# Fitting a nanobody to the helices of a bacteriocin immunity protein

A helical surface that mixes methionine and aromatic rings with serines, amides and a glutamate poses a double problem: a binder must cover the greasy groups while leaving the polar ones with partners or water. The target here, a bacteriocin immunity protein from Enterococcus, presents such a surface to a nanobody.

Target sequence: MSESKFVIMMNQLSVAYSDEKVAQMPKIKEMIFNAAQELEKTENTKLVGTKLCHAITLSYLETKQPFPEAVINLYYQLKHDAEIYQGIAMSTMLLPLWF

Starting nanobody: QVQLVESGGGLVQPGGSLRLSCAASRSNARFFAMGWYRQAPGKERESVASHFLGGATTYADSVKGRFTISRDNAKNTVYLQMNSLKPEDTAVYYCTTLSLRTGEESWGQGTQVTVSS

Predicted structure:
């Protein structure tokens, strides 16, 4: 198992957490920080990525608040890594559509 | 419990440079963020720069291009290289940390930086 996946995801979490608009959103900051803590404890990038994407989706559905671009970027980075990891579905991608 | 030791402050002429250092007392502690705030007399504290565990950095707009933050994870030390200093950079500079394990924020005692013409 490559340490590069752990380092890459920790970087992605850090970039999102450091965003100026995210800094003003305590619930989103906490969500990202909790993911960083779980990643440190488990080193399981697949589990952490899946859980965080789910949490982001649920937060949007509950609040209907627009997300900062940094959170949207984080979401797609996590989904993109999952697609690459599982291989490429040629013509059809059946992703959870929680939006 | 983390103790932060700051150094490198002082008096400098406009256009000069200073390098601040901040070392954490626990070498095995893991910090999600290490950084610097500053407070000038009669003003609120403001974030200056932060360095995150994954390598991300942030800077206040007023210091971009002049200040550089760096981090030595092996020494749990963060540095602030301050170039092209201006009188408005005069402040007490505080080292800050955010523990990944506990979520605890810690602050140093502060170091005075004075830029005087």
């Amino acid at each position: 198992m490559s340490e590069s996946k752990f380092v890459i995801m920790m970087n992605q979490l850090s970039v999102a957490y450091s965003d100026e608009k995210v800094a003003q959103m305590p619930k989103i900051k906490e969500m990202i920080f909790n993911a960083a803590q779980e990643l440190e404890k488990t080193e399981n990038t697949k589990l952490v990525g899946t859980k965080l994407c789910h949490a982001i989706t649920l937060s949007y559905l509950e609040t209907k608040q627009p997300f900062p671009e940094a959170v949207i970027n984080l979401y797609y980075q996590l989904k993109h890594d999952a697609e690459i990891y599982q291989g490429i579905a040629m013509s059809t991608m059946l992703l959870p559509l929680w939006f | 419990q983390v103790q932060l030791v700051e150094s490198g402050g002082g008096l400098v002429q406009p256009g000069g440079s200073l390098r601040l250092s901040c070392a954490a007392s626990r070498s095995n502690a893991r910090f999600f963020a290490m950084g610097w705030y500053r407070q000038a007399p009669g003003k609120e504290r403001e974030s200056v720069a932060s360095h995150f565990l994954g390598g991300a950095t942030t800077y206040a707009d007023s210091v971009k291009g002049r200040f550089t933050i760096s981090r030595d994870n092996a020494k749990n030390t963060v540095y602030l290289q301050m170039n092209s200093l201006k009188p408005e950079d005069t402040a007490v500079y505080y080292c800050t940390t955010l523990s990944l394990r506990t979520g605890e924020e810690s602050w140093g005692q502060g170091t005075q930086v004075t830029v005087s013409s």

All structures and outcomes here are computed predictions, not laboratory measurements. Numbering runs sequentially along each chain rather than by an antibody scheme. Each design mutates the working design, the best nanobody so far, and is compared with it.

## The CDR2 turn

Binder Gly54 hydrogen-bonds through its backbone to target Asn11 and Ser14. Is predicted binding diminished in the G54A design?

No, it is about the same, and the mutation is not kept. Ala54 packs against target Val7 and Met10 and holds the Asn11 bond but loses the one to Ser14. Binder Ala56 shifts toward target Asn11, and binder Phe52 leaves target Tyr17. Gains and losses seem to cancel.

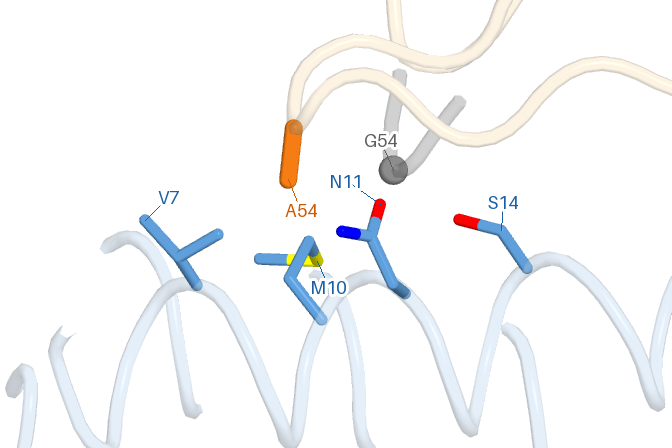
G54A is shown with the old residue gray, the new one orange, and target Val7, Met10, Asn11 and Ser14 blue. These views use one predicted model apiece and draw its polar contacts as dashes; the discussion ignores those that don't recur across predictions.

G54L gives the same glycine a larger side chain. Is the nanobody expected to be a worse binder afterward?

Yes, it is predicted to bind worse, and it has no reliable modeled position. The space beside the helix probably admits a methyl group but not a leucine.

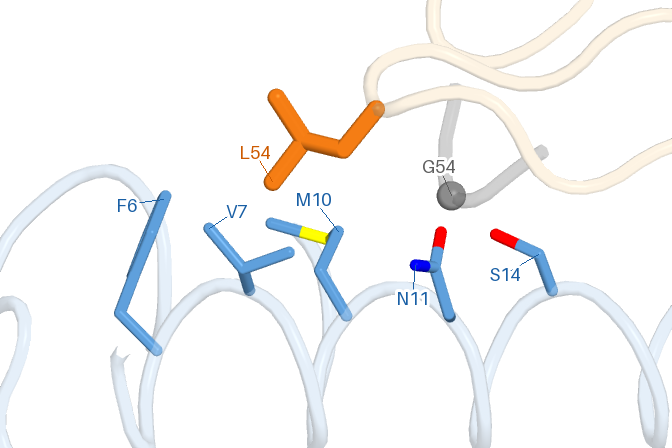
G54L is shown near target Val7, Met10, Asn11 and Ser14.

## CDR1 and the aromatic center

Binder Phe32 lies against target Ser14, Tyr17, Phe33 and Ala36. Is the F32H design predicted to bind more tightly than the working design?

No, far less tightly, with no dependable arrangement of the complex. Histidine's smaller, polar ring likely suits these largely hydrophobic surroundings poorly.

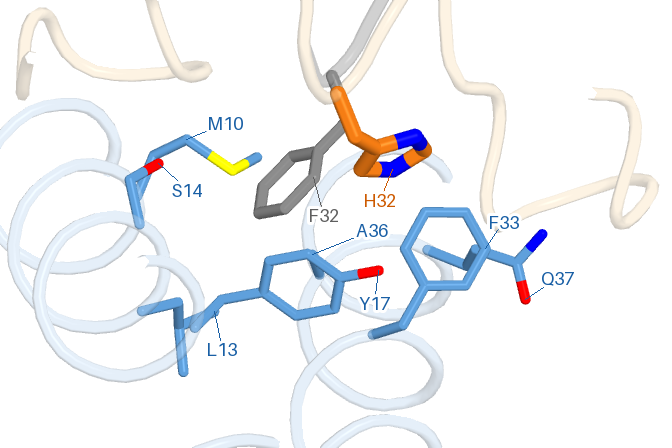
F32H is laid onto the earlier design's pose, among target Ser14, Tyr17, Phe33 and Ala36.

F32Y/F52E adds a hydroxyl to that ring and replaces binder Phe52, which touches target Ser14, Tyr17 and Ser18. Where should this design rank in predicted binding?

Far below the working design, and its placement is uncertain. Burying a hydroxyl or trading a ring for a charge could each be costly, but their effects cannot be separated.

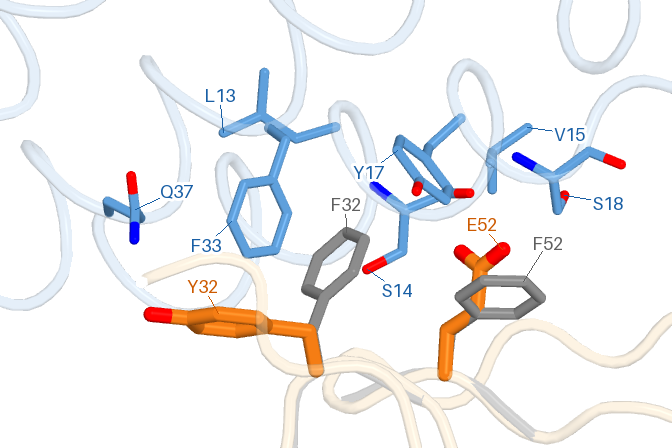
F32Y/F52E is laid onto the earlier design's pose, near target Ser14, Tyr17, Ser18 and Phe33.

Binder Arg30 rests against target Glu40 and forms a salt bridge with it. Does R30K favor or disfavor modeled binding?

Neither, it seems, so arginine stays. Lysine makes the same contacts, suggesting that either long, positive side chain serves.

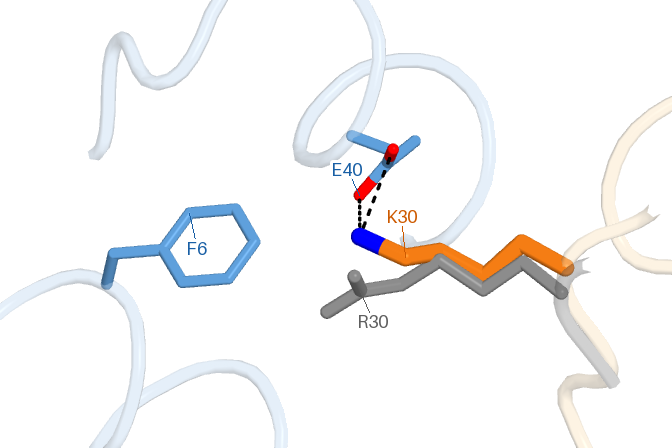
R30K is shown with target Phe6 and Glu40.

## CDR3 and the helix bearing target Gln37

Binder Ser99 only grazes target Phe33, while binder Leu100 packs against target Phe33, Ala36, Gln37 and Glu40 and makes a backbone hydrogen bond to Gln37. Would you expect S99I/L100Y to make a better or a worse binder?

A far worse one, by prediction, with no settled binding position. Added bulk may crowd the helix, though this pair alone cannot show which mutation is responsible.

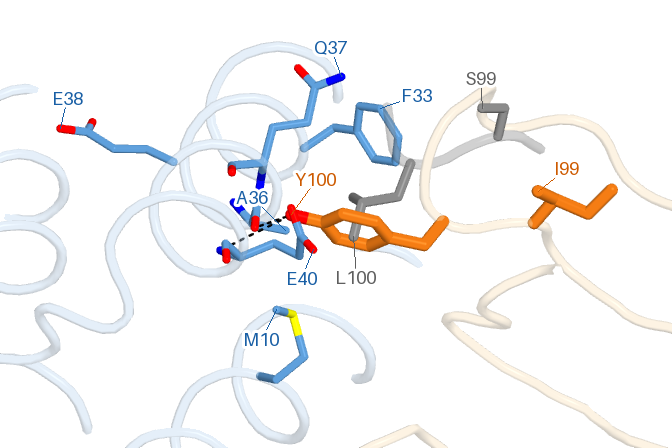
S99I/L100Y is shown near target Phe33, Ala36, Gln37 and Glu40.

Binder Gly103 lightly brushes target Phe33 and Gln37. Is computed binding diminished by G103D?

Yes, it is diminished. Asp103 packs against target Phe33, but binder Arg101 loses its backbone bond to target Gln37, and binder Ala56 leaves target Ser14. The loop may need glycine's flexibility, or a carboxylate may sit poorly against the ring.

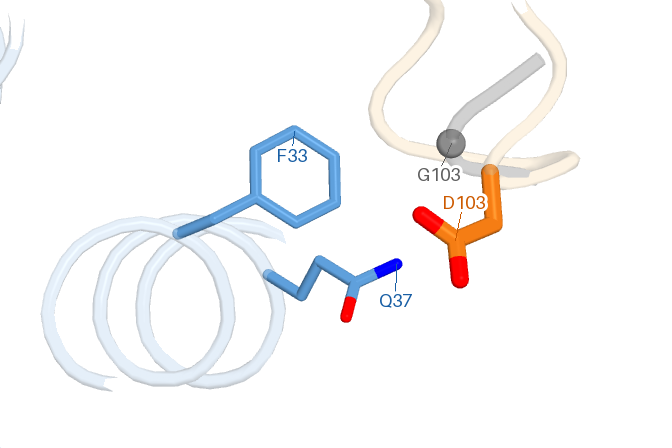
G103D is shown beside target Phe33 and Gln37.

L100Y by itself replaces the leucine lying on target Phe33, Ala36, Gln37 and Glu40. Is the result a worse binder?

Yes, it is predicted to bind far worse, and no trustworthy complex emerges. Tyrosine thus does the damage without S99I, probably because its ring is too large for this spot.

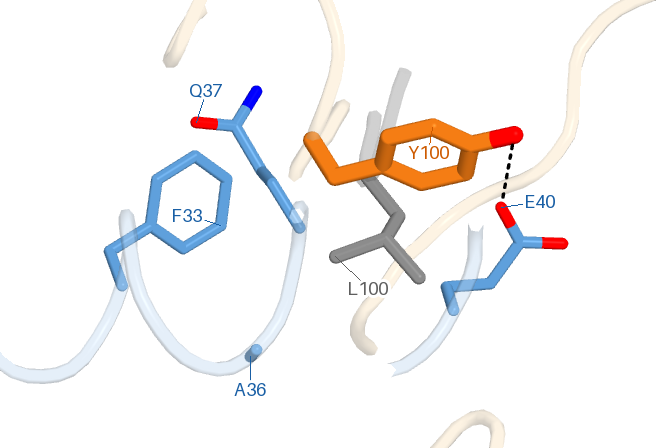
L100Y is shown with target Phe33, Ala36, Gln37 and Glu40.

A56N/L100Y pairs that mutation with a change to binder Ala56, which touches target Ser14 and Val15. Is it expected to bind more tightly than the working design?

No, less tightly. The predicted drop is milder than with L100Y alone, but the nanobody's position remains unclear, so contacts cannot explain the difference.

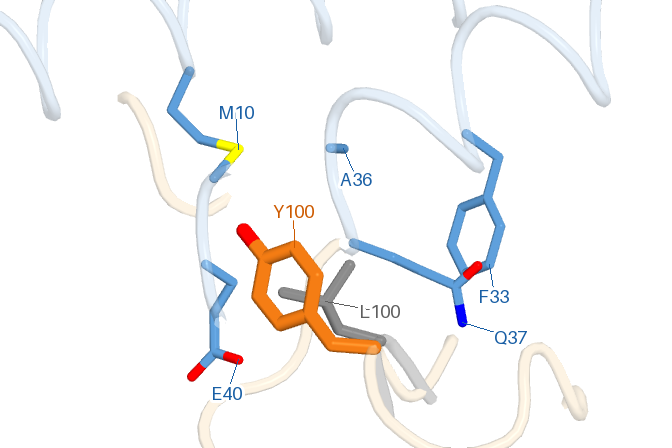
L100Y is shown near target Met10, Phe33, Ala36, Gln37 and Glu40.

## The loops facing target Asn11 and Tyr17

A33Y/G54A changes binder Ala33, which has no steady target contact, and Gly54, whose backbone bonds to target Asn11 and Ser14. How should it rank in predicted binding?

Above the working design, which it replaces. Binder Tyr33 reaches target Tyr17, and Ala54 again meets target Val7 and Met10 while bonding to Asn11. Binder Ala56 trades target Ser14 and Val15 for packing and a backbone bond with Asn11. Since G54A alone is neutral, the gain likely comes from the new ring, by itself or together with Ala54.

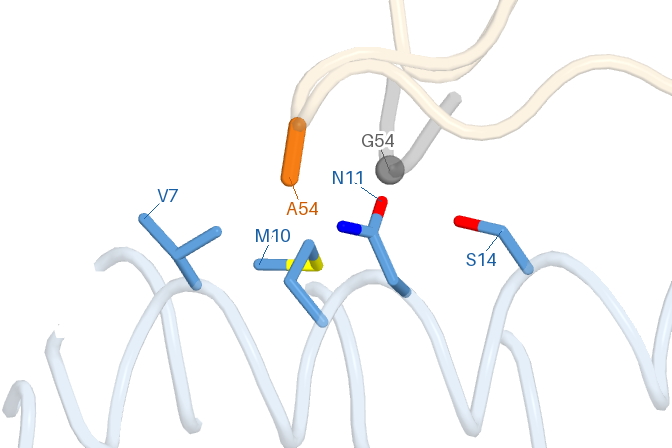
G54A is shown with target Val7, Met10, Asn11 and Ser14.

Binder Ala56 now has packing and a backbone bond with target Asn11. Does A56S favor or disfavor predicted binding?

It disfavors it. Ser56 hydrogen-bonds to target Asn11, but binder Ala54 loses its Val7 contact and Asn11 bond, and binder Thr58 leaves target Ser18. Accommodating the hydroxyl appears to displace the loop.

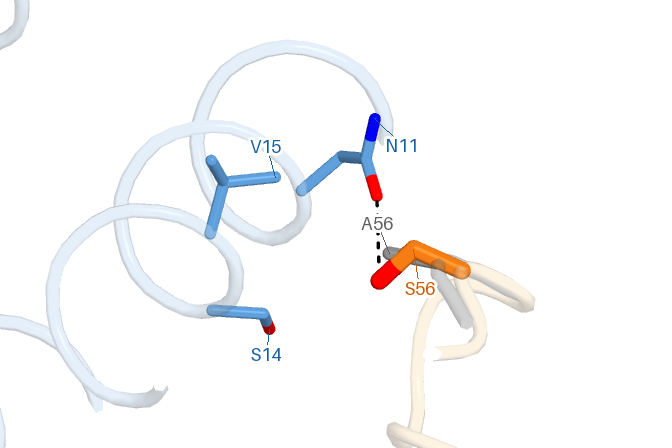
A56S is shown beside target Asn11, Ser14 and Val15.

Binder Phe52 covers target Ser14, Tyr17 and Ser18. Does F52Y make for a better or a worse binder?

Neither; predicted binding stays comparable, and phenylalanine remains. Tyr52 covers the same residues, while binder Phe32 picks up target Met10. The hydroxyl seems tolerated but adds little.

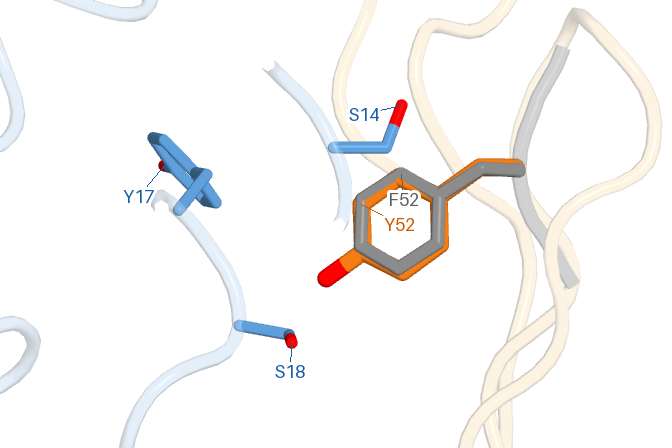
F52Y is shown with target Ser14, Tyr17 and Ser18.

Binder Gly55 makes only glancing contact with target Asn11. Is modeled binding diminished in the G55Q design?

Yes, it is. Gln55 finds no steady partner. Binder Ala54 now packs against target Asn11 instead of Val7, and both it and binder Ala56 lose their backbone bonds to Asn11. Glycine probably permits the turn that aligns those bonds.

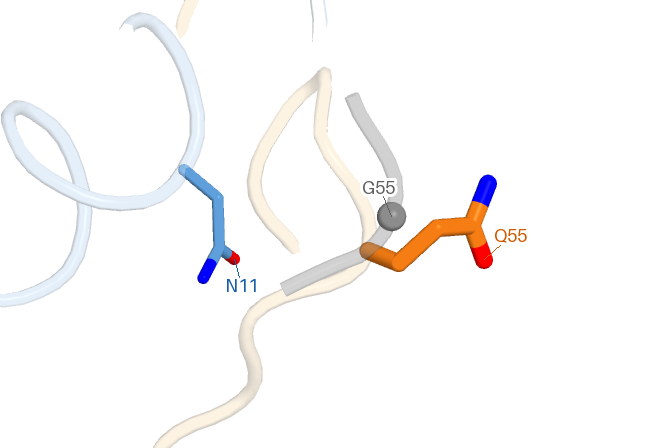
G55Q is shown beside target Asn11.

G55T/L100D changes that glycine along with the binder leucine resting on target Phe33, Ala36, Gln37 and Glu40. Is this a worse binder than the working design?

Yes, it is predicted to be far worse and cannot be placed reliably. A strained turn, a carboxylate near target Glu40, or both could be responsible.

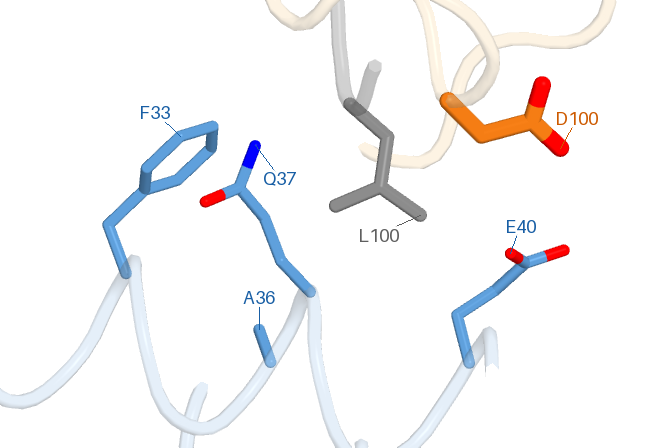
L100D is laid onto the earlier design's pose, with target Phe33, Ala36, Gln37 and Glu40.

F52W enlarges the binder ring lying over target Ser14, Tyr17 and Ser18. Is this design predicted to bind more tightly?

Yes, more tightly, and it becomes the working design. Trp52 touches the same residues, while binder Tyr33 loses contact with target Tyr17. The broader ring may cover this patch more fully, though the contacts alone do not explain the gain.

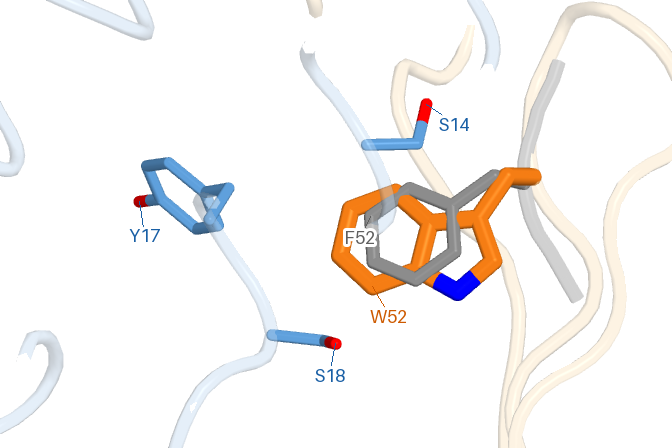
F52W is shown with target Ser14, Tyr17 and Ser18.

## The CDR3 tip

Binder Leu100 still lies on target Phe33, Ala36, Gln37 and Glu40. Where should L100I rank in computed binding?

Above the working design, so it is carried forward. Ile100 gives up target Phe33 but keeps the other contacts and the backbone bond to Gln37, and binder Phe32 gains target Met10. Branching nearer the backbone may seat the same hydrophobic bulk more snugly.

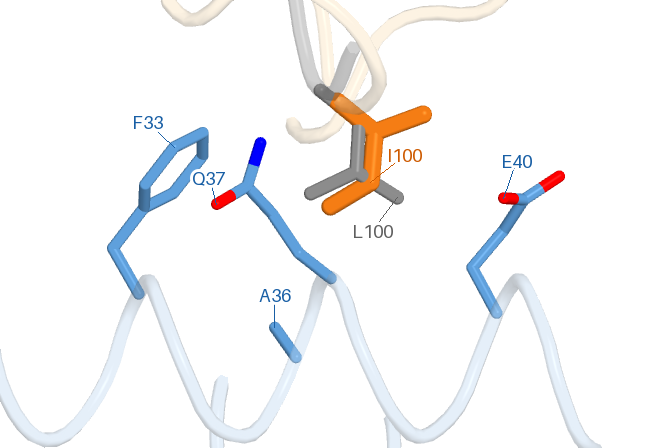
L100I is shown with target Phe33, Ala36, Gln37 and Glu40.

Binder Ile100 now touches target Ala36, Gln37 and Glu40. Does I100D favor or disfavor predicted binding?

It strongly disfavors it, leaving no well-defined complex. Aspartate likely forfeits hydrophobic packing and repels target Glu40.

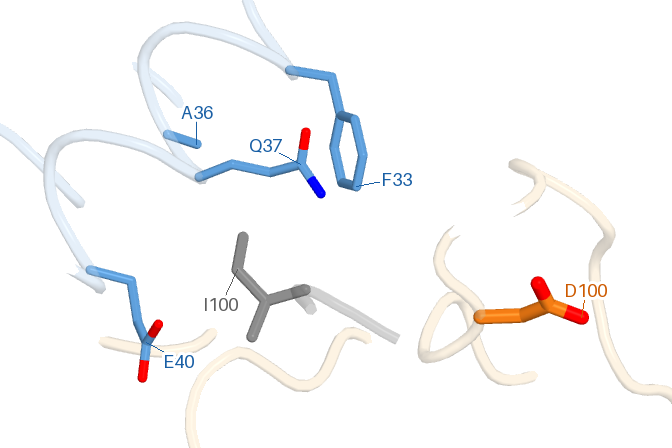
I100D is laid onto the earlier design's pose, near target Phe33, Ala36, Gln37 and Glu40.

Binder Thr102 just skims target Gln37. Would you expect a better or a worse binder from T102S?

Neither; predicted binding is comparable, and threonine stays. Serine's contact is equally marginal, so the methyl group seems unimportant.

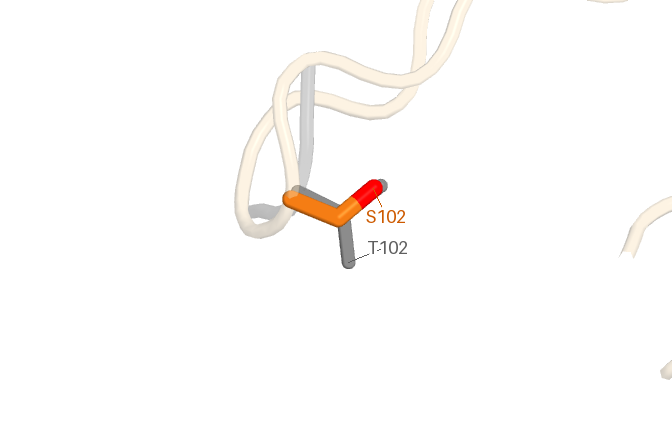
T102S is shown with no target residue close enough to draw.

## The whole interface

The best design carries A33Y/F52W/G54A/L100I. Its interface is modeled with confidence, and it is predicted to bind far better than the starting nanobody.

Final sequence: QVQLVESGGGLVQPGGSLRLSCAASRSNARFFYMGWYRQAPGKERESVASHWLAGATTYADSVKGRFTISRDNAKNTVYLQMNSLKPEDTAVYYCTTLSIRTGEESWGQGTQVTVSS

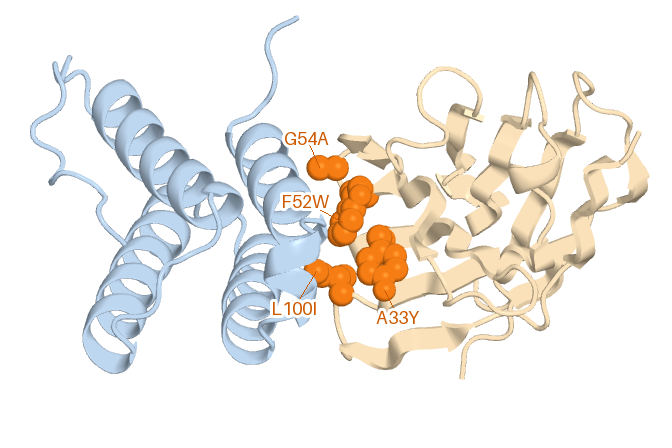
The final complex is shown with the target pale blue, the binder pale orange, and side chains that differ from the start as orange spheres.

The predictions favor a hydrophobic center on the binder: phenylalanine at 32 against target Met10, Tyr17, Phe33 and Ala36, tryptophan at 52 over target Ser14, Tyr17 and Ser18, and isoleucine at 100 on target Ala36, Gln37 and Glu40. Binder Tyr33 helps when introduced with Ala54, although its direct contact does not persist.

Around that center, they favor small residues at binder positions 54 to 56, which preserve backbone bonds to target Asn11, and a CDR3 backbone that bonds to target Gln37. Target Glu40 pairs with binder Arg30 and Arg101 in the final model, and lysine appears equally acceptable at 30.

They argue against histidine at binder position 32, tyrosine or aspartate at 100, leucine at 54 and serine at 56. Glutamine at 55 and aspartate at 103 are also disfavored, suggesting that glycines which scarcely meet the target can still position the residues that do.